# Designing a minibinder against a Methanobacterium phosphoesterase

The target was a calcineurin-like phosphoesterase domain-containing protein from Methanobacterium.

Target sequence: MKTVVFSDLHANKQSLQDIKATLKNADLSIFCGDILGYGEDLEECIDFIFQHVDLAVLGNHDRMSITQENLDNQHPAVRDSIEYTRERLSNEQILSIGSLKPEIYFENMYVTHSLGDDYLRSKKDLIRLSDHTAANIKYIFFGHTHEKVFFEHNGKIIINPGSITKGRNGFKRGYVQINNGEIKFIDLEDVL

Starting minibinder: MKIDVEIIPFKYGKHDVFILLRKEDDGKYSVGIFLPEKKIFTMKDNIDSLEEVEKYIEEFLKKQ

The predicted pose of the binder on its target:
């Protein structure tokens, strides 16, 4: 069984070229949220996720783009990006994104973007995420930080694939493959 | 992607509304309410019955 996990696309259609062939050969594909935000390739990225991905969750940029929640406490880059997106989403696009759940339980897997809007980075944060999940969960997939994570706690494996578009804090962009239980983190080079 | 939500068009007074309704595995409901004219979307989960779903929808729409 081949599973592909990626996250934090942020409306960048060029990143789709790096994942499309891999998704075609996957038995299961998982997206950990943030179709939208920062980028402007709204239709291309929404259509791609809904056409090619099996399990997708609602990220914070996705939620902010379809709701009217107050943005005053957001960083200006986030606020400007959400305002751009709100002005341009069609009704059909809002309904599509609104159909996504904030979290998914599937077999022995749990998928979320984060716990609320928290940036989960420390060992304590990852233990809290692990303890949030049901006892039968073996794999926990999350996003939001754009930082690759591999962490084991109480027989559970916690994975952040990073961002398919832009890594942070020294992490490259990329995704994860799981082939018959073997976990591989794939690094992608930045576009020059 | 397989989408498991039912989308129901609905009129409330002069407003067009879309209801996104899902019955969860535990027998509870979740609902989304979309008002396209105002571009307002809201969600609620852990609703015990369709009667309570209808009550929530009416209470929300009254405020609009």
């Amino acid at each position: 069984m081949k599973t592909v996990v990626f996250s934090d696309l942020h409306a960048n259609k060029q990143s789709l070229q790096d994942i499309k062939a891999t998704l075609k050969n996957a038995d299961l594909s998982i997206f950990c949220g943030d179709i939208l935000g920062y980028g402007e390739d709204l239709e291309e990225c929404i259509d791609f996720i809904f056409q090619h991905v099996d399990l997708a969750v609602l990220g914070n940029h996705d939620r902010m783009s379809i709701t009217q929640e107050n943005l005053d406490n957001q960083h200006p880059a986030v606020r400007d990006s959400i305002e751009y997106t709100r002005e341009r989403l069609s009704n059909e696009q809002i309904l599509s994104i609104g159909s996504l759940k904030p979290e998914i339980y599937f077999e022995n897997m749990y998928v979320t973007h984060s716990l609320g809007d928290d940036y989960l980075r420390s060992k304590k944060d990852l233990i809290r995420l692990s303890d949030h999940t049901a006892a039968n969960i073996k794999y926990i997939f999350f996003g939001h930080t754009h930082e690759k994570v591999f962490f084991e706690h109480n027989g559970k494996i916690i994975i952040n694939p990073g961002s398919i578009t832009k890594g942070r804090n020294g992490f490259k962009r990329g995704y994860v493959q799981i082939n018959n239980g073997e976990i591989k983190f794939i690094d992608l080079e930045d576009v020059l | 992607m397989k989408i498991d939500v039912e989308i129901i068009p609905f009129k409330y007074g002069k407003h067009d509304v879309f209801i996104l309704l899902r019955k969860e595995d535990d027998g509870k409901y979740s609902v989304g309410i979309f008002l396209p004219e105002k571009k307002i979307f809201t969600m609620k989960d852990n609703i015990d019955s369709l009667e309570e779903v209808e009550k929530y929808i009416e209470e929300f729409l009254k405020k609009q």

All structures and mutation effects described here came from computation, with no experimental measurement.

## Strand 4 and the target's helix end

The first mutant changed the binder's Lys39 to Arg and Met43 to Pro, and scored above the starting design. Lys39 had hydrogen-bonded with target Gln68 and Leu89. Arg39 bonded to the backbone of target Arg86, Glu87 and Leu89, at a helix end where exposed carbonyls plausibly suit its broad, positive guanidinium group. Pro43 touched target Thr67 in place of Leu58, and binder Phe41 gained a backbone hydrogen bond with target Ile66. Neither mutation could be credited alone, and both entered the incumbent, the best design so far.

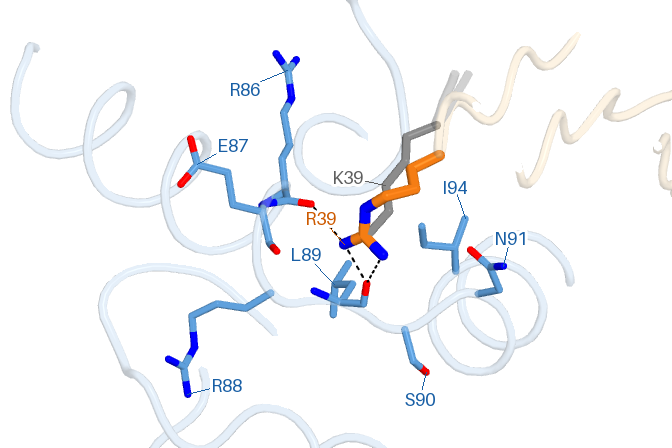
Lys39 to Arg near target Arg86, Glu87 and Leu89, with the old side chain gray, the new one orange and target residues blue. Throughout, dashed lines are the polar contacts of just the one model drawn; the text counts only contacts that most of the models share.

## The N-terminal loop and strand 2

Mutating the binder's Ile3 to Asn was predicted to diminish binding. Ile3 had rested against target Phe50, whereas Asn3 hydrogen-bonded to target Ser99. In this setting, the polar contact apparently did not repay the lost hydrophobic one, and Ile3 stayed.

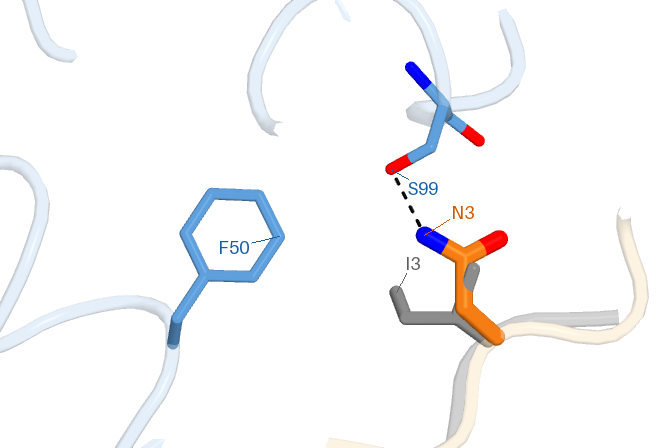
Ile3 to Asn with target Phe50 and Ser99.

With Arg22 to Tyr, in the binder's strand 2, predicted affinity rose. Arg22 had bonded to the backbone of target Ser99 but held its positive charge near target Lys101. Tyrosine kept the lysine contact, presumably without the repulsion. The binder's N-terminus also rearranged: Met1 and Ile3 loosened their hold on target Phe50, while Lys2 formed a backbone hydrogen bond with target Asp54 and lay against Leu55 and Phe106. Tyr22 joined the incumbent.

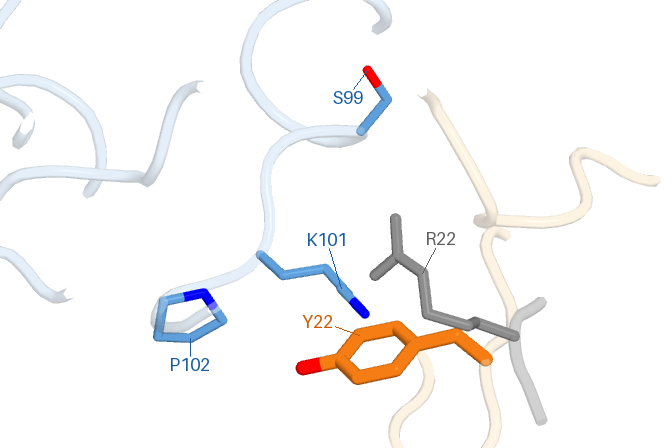
Arg22 to Tyr with target Ser99, Lys101 and Pro102.

## Position 39 and the chain's first residues

A mutant pairing Arg39 to Glu with Ile40 to Gln scored far below the incumbent. Glu39 lost the bonds to the target's helix end, as expected of a carboxylate with no hydrogen to donate to carbonyls. Gln40 only grazed target Gln68, against which Ile40 had packed. Either loss could have contributed.

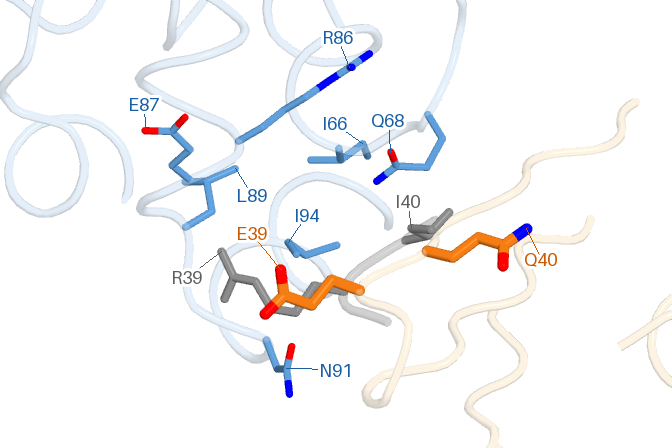
Arg39 to Glu and Ile40 to Gln near target Gln68, Arg86, Glu87 and Leu89.

Changing the binder's Lys2 to Ile was expected to hurt badly. Lys2 had contacted target Asp54, Leu55 and Phe106, but the mutant could not be placed reliably on the target, so there were no new contacts to explain the drop.

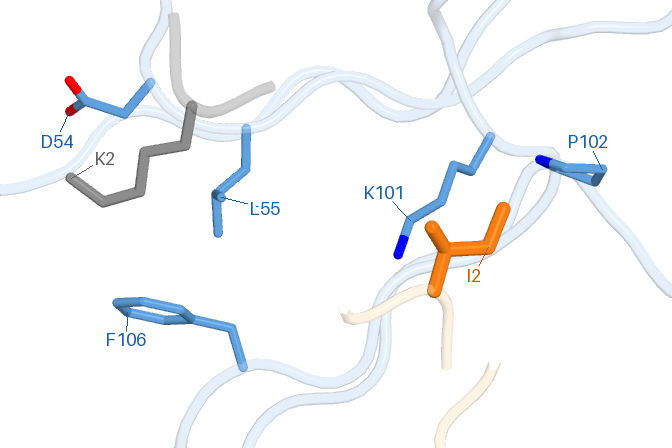
Lys2 to Ile, laid onto the incumbent's pose, with target Asp54, Leu55 and Phe106.

Ile3 to Tyr together with Arg39 to His was predicted to bind much more weakly. Tyr3 reached target Leu55, Ala56, Lys101 and Ile104, where Ile3 had made only glancing contacts, but binder Asp4 lost its salt bridge to target Lys101. The shorter His39 kept the bond to target Leu89 and added one to Asn91, while missing Arg86 and Glu87. The new contacts seemingly did not make up for those they displaced.

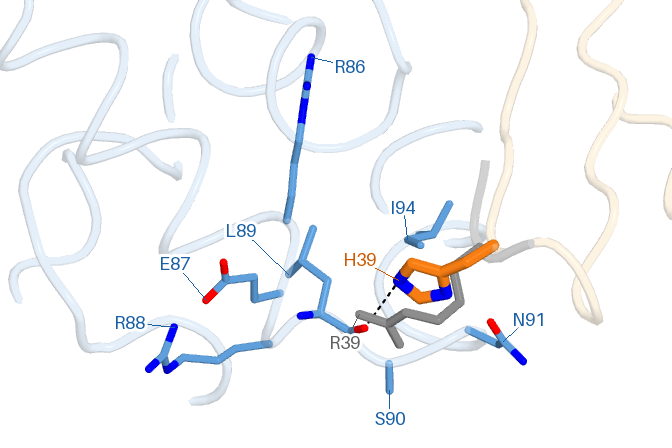
Arg39 to His with target Arg86, Glu87, Leu89 and Asn91.

## Around the target's Asn91 and Leu95

Phe18 to Tyr, in the binder's strand 2, left predicted binding about the same. Both rings lay against target Leu95, and the added hydroxyl found no partner on the target. The incumbent kept Phe18.

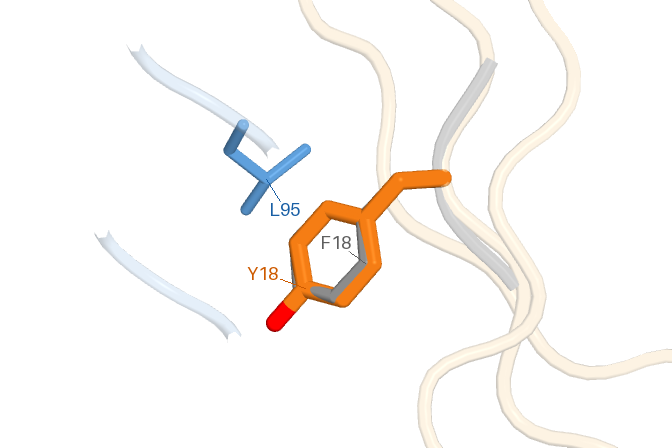
Phe18 to Tyr beside target Leu95.

When the binder's Met1 to Gln was combined with Arg39 to Thr, predicted affinity fell sharply. No dependable pose emerged. Met1 had occupied a hydrophobic patch of target Ile49, Phe50, Val53 and Ala56, which polar glutamine would probably suit less well. Threonine may have been too short to replace Arg39 at the helix end.

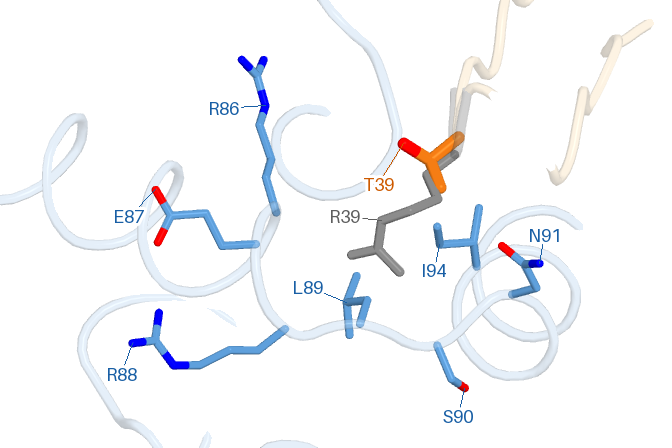
Arg39 to Thr, laid onto the incumbent's pose, near target Arg86, Glu87 and Leu89.

The mutant carrying Pro36 to Ile and Pro43 to Ala scored well below the incumbent. Ile36, in a binder loop, pressed more fully against target Asn91, but Ala43 lost target Thr67. Binder Lys2, Leu20 and Asp25 also lost their respective contacts with target Leu55, Leu95 and Tyr105. Prolines restrict the backbone, so replacing them may have unsettled the wider fit.

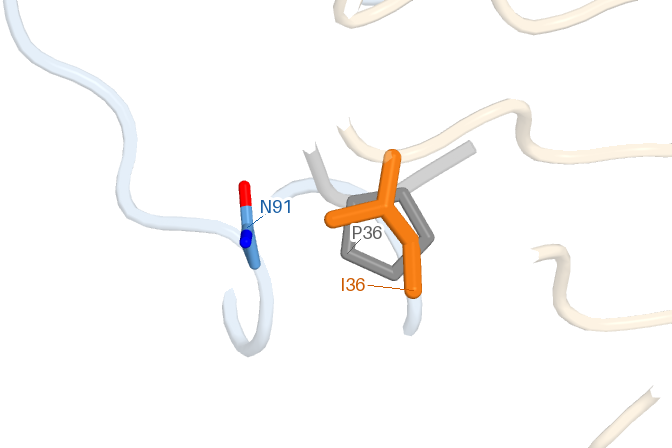
Pro36 to Ile beside target Asn91.

Ile3 to Ala plus Pro36 to Arg was predicted to diminish binding greatly, and gave no trustworthy pose. Binder Ile3 had only brushed target Phe50, Ser99 and Leu100, and Pro36 had only brushed Asn91, so direct contacts did not explain a loss this large.

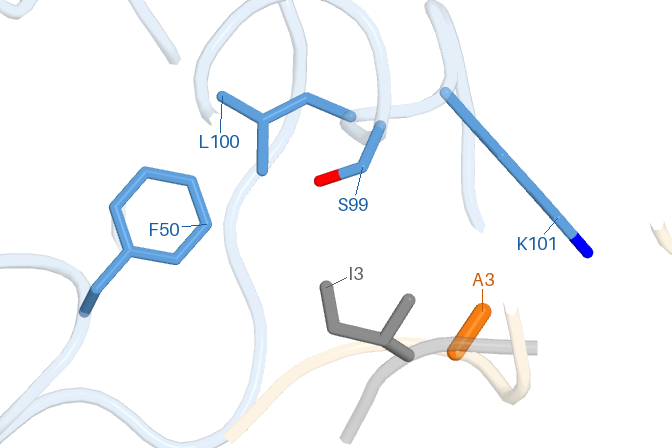
Ile3 to Ala with target Phe50, Ser99, Leu100 and Lys101.

## The binder's sheet and N-terminus

For Thr42 to Glu, in the binder's strand 4, predicted affinity fell steeply. Neither residue touched the target consistently, so any explanation was indirect. Threonine favors strands, and replacing it might have disturbed the neighboring interface residues Phe41 and Pro43.

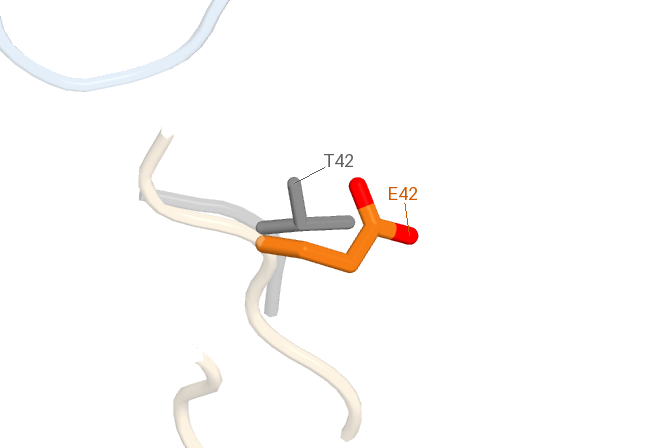
Thr42 to Glu, with no target residue close enough to be drawn.

Leu20 to Met with Tyr22 to Arg was expected to hurt considerably. Met20 preserved leucine's contacts with target Leu95, Gly98 and Ser99. Arg22 again put a positive charge beside target Lys101, and the binder's N-terminus returned to Phe50, giving up Asp54, Leu55 and Phe106. This mirrored the earlier result at position 22, although methionine may have shared the cost.

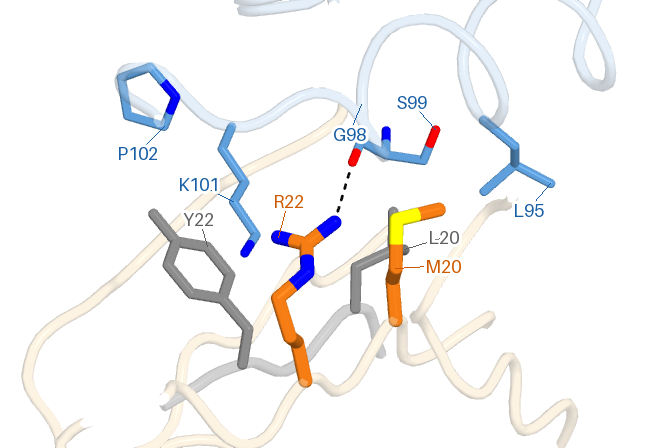
Leu20 to Met and Tyr22 to Arg with target Leu95, Gly98, Ser99 and Lys101.

Combining Tyr22 to Phe with Arg39 to Thr gave a mutant predicted to bind far more weakly, with no credible pose. Phenylalanine retained the ring that had met target Lys101, while threonine lacked arginine's reach toward the helix end. Both Thr39 mutants had now fared poorly, casting suspicion on that mutation without isolating it.

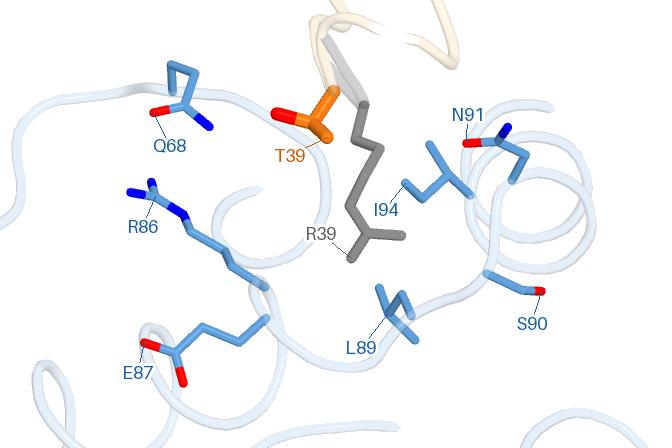
Arg39 to Thr, laid onto the incumbent's pose, with target Gln68, Arg86, Glu87 and Leu89.

Together, the binder's Lys2 to Ile and Ile3 to Asn were predicted to boost binding. Ile2 kept the backbone bond to target Asp54 and the packing against Leu55 and Phe106. Asn3 replaced glancing contacts with hydrogen bonds to the side chain and backbone of target Ser99, and binder Met1 gained target Leu100.

Each mutation had scored lower alone, though Asn3 had been tried before Tyr22 arrived. By now Ile3 had little Phe50 contact to lose, and Asn3 may have steadied the loop enough to accommodate Ile2. The pair entered the incumbent.

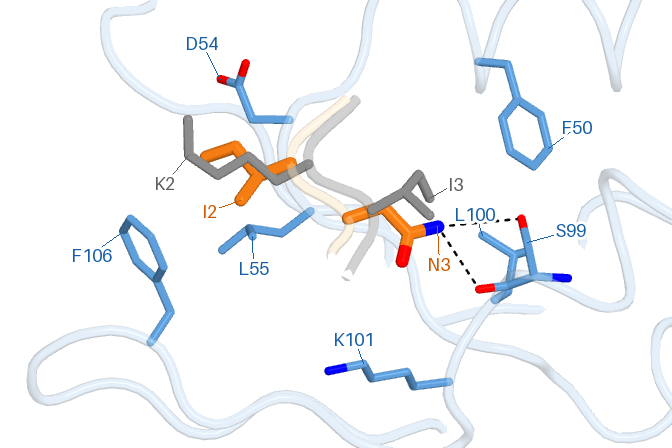
Lys2 to Ile and Ile3 to Asn with target Asp54, Leu55, Ser99 and Phe106.

Ile7 to Leu alongside Tyr22 to Asp scored far below the new incumbent. In the binder's strand 1, position 7 only skimmed target Leu95 with either residue. Asp22 formed a salt bridge with target Lys101, but binder Leu20 lost target Ser99 and binder Asp25 lost target Tyr105. An aromatic ring may have supported this region better than an opposite charge, though Leu7 could also have contributed.

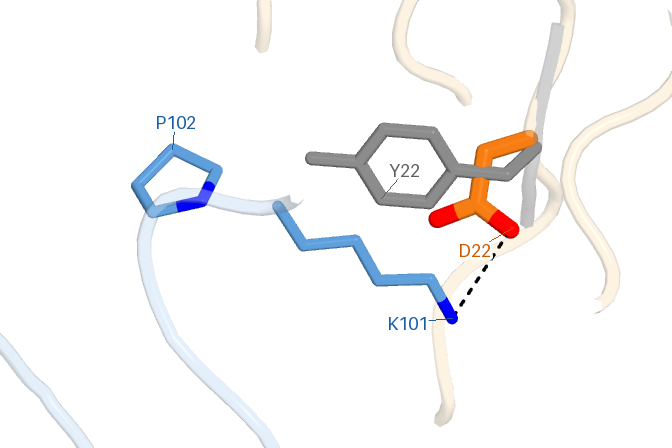
Tyr22 to Asp with target Lys101 and Pro102.

## What the target wants

The best design carried Ile2, Asn3, Tyr22, Arg39 and Pro43. It scored far above the start, and its interface was predicted with confidence.

Final minibinder: MINDVEIIPFKYGKHDVFILLYKEDDGKYSVGIFLPEKRIFTPKDNIDSLEEVEKYIEEFLKKQ

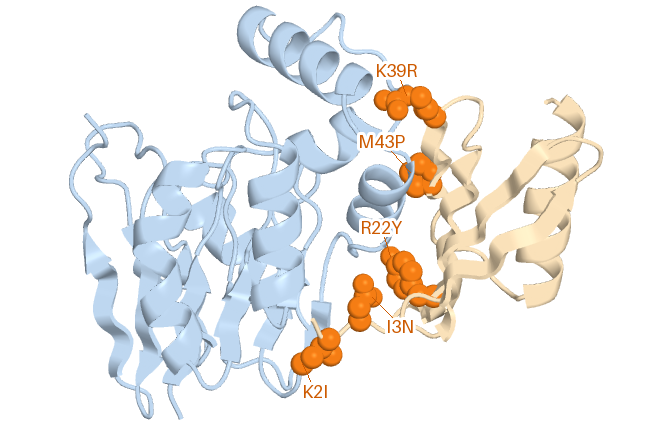
The final complex, with the target pale blue, the binder pale orange and side chains that differ from the start as orange spheres.

The predictions favored a hydrophobic center, with binder Phe18, Leu20, Phe34 and Phe41 covering the target helix from Asn91 to Ser99. Tyrosine served about equally well at position 18. At one edge, they favored the long, positive Arg39 against the backbone of target Arg86 and Leu89. At the other, Tyr22 lay against target Lys101, while binder Asp4 supplied the opposite charge.

The preferred N-terminus placed hydrophobic Met1 by target Ile49 and Phe50, Ile2 on Leu55 and Phe106, and polar Asn3 at Ser99, with Ile2 and Asn3 favored only as a pair. The predictions argued against glutamate at binder position 42. Less certainly, since these mutations came in pairs, they discouraged shorter or acidic residues at 39, charged residues at 22, and replacing Pro36 or Pro43.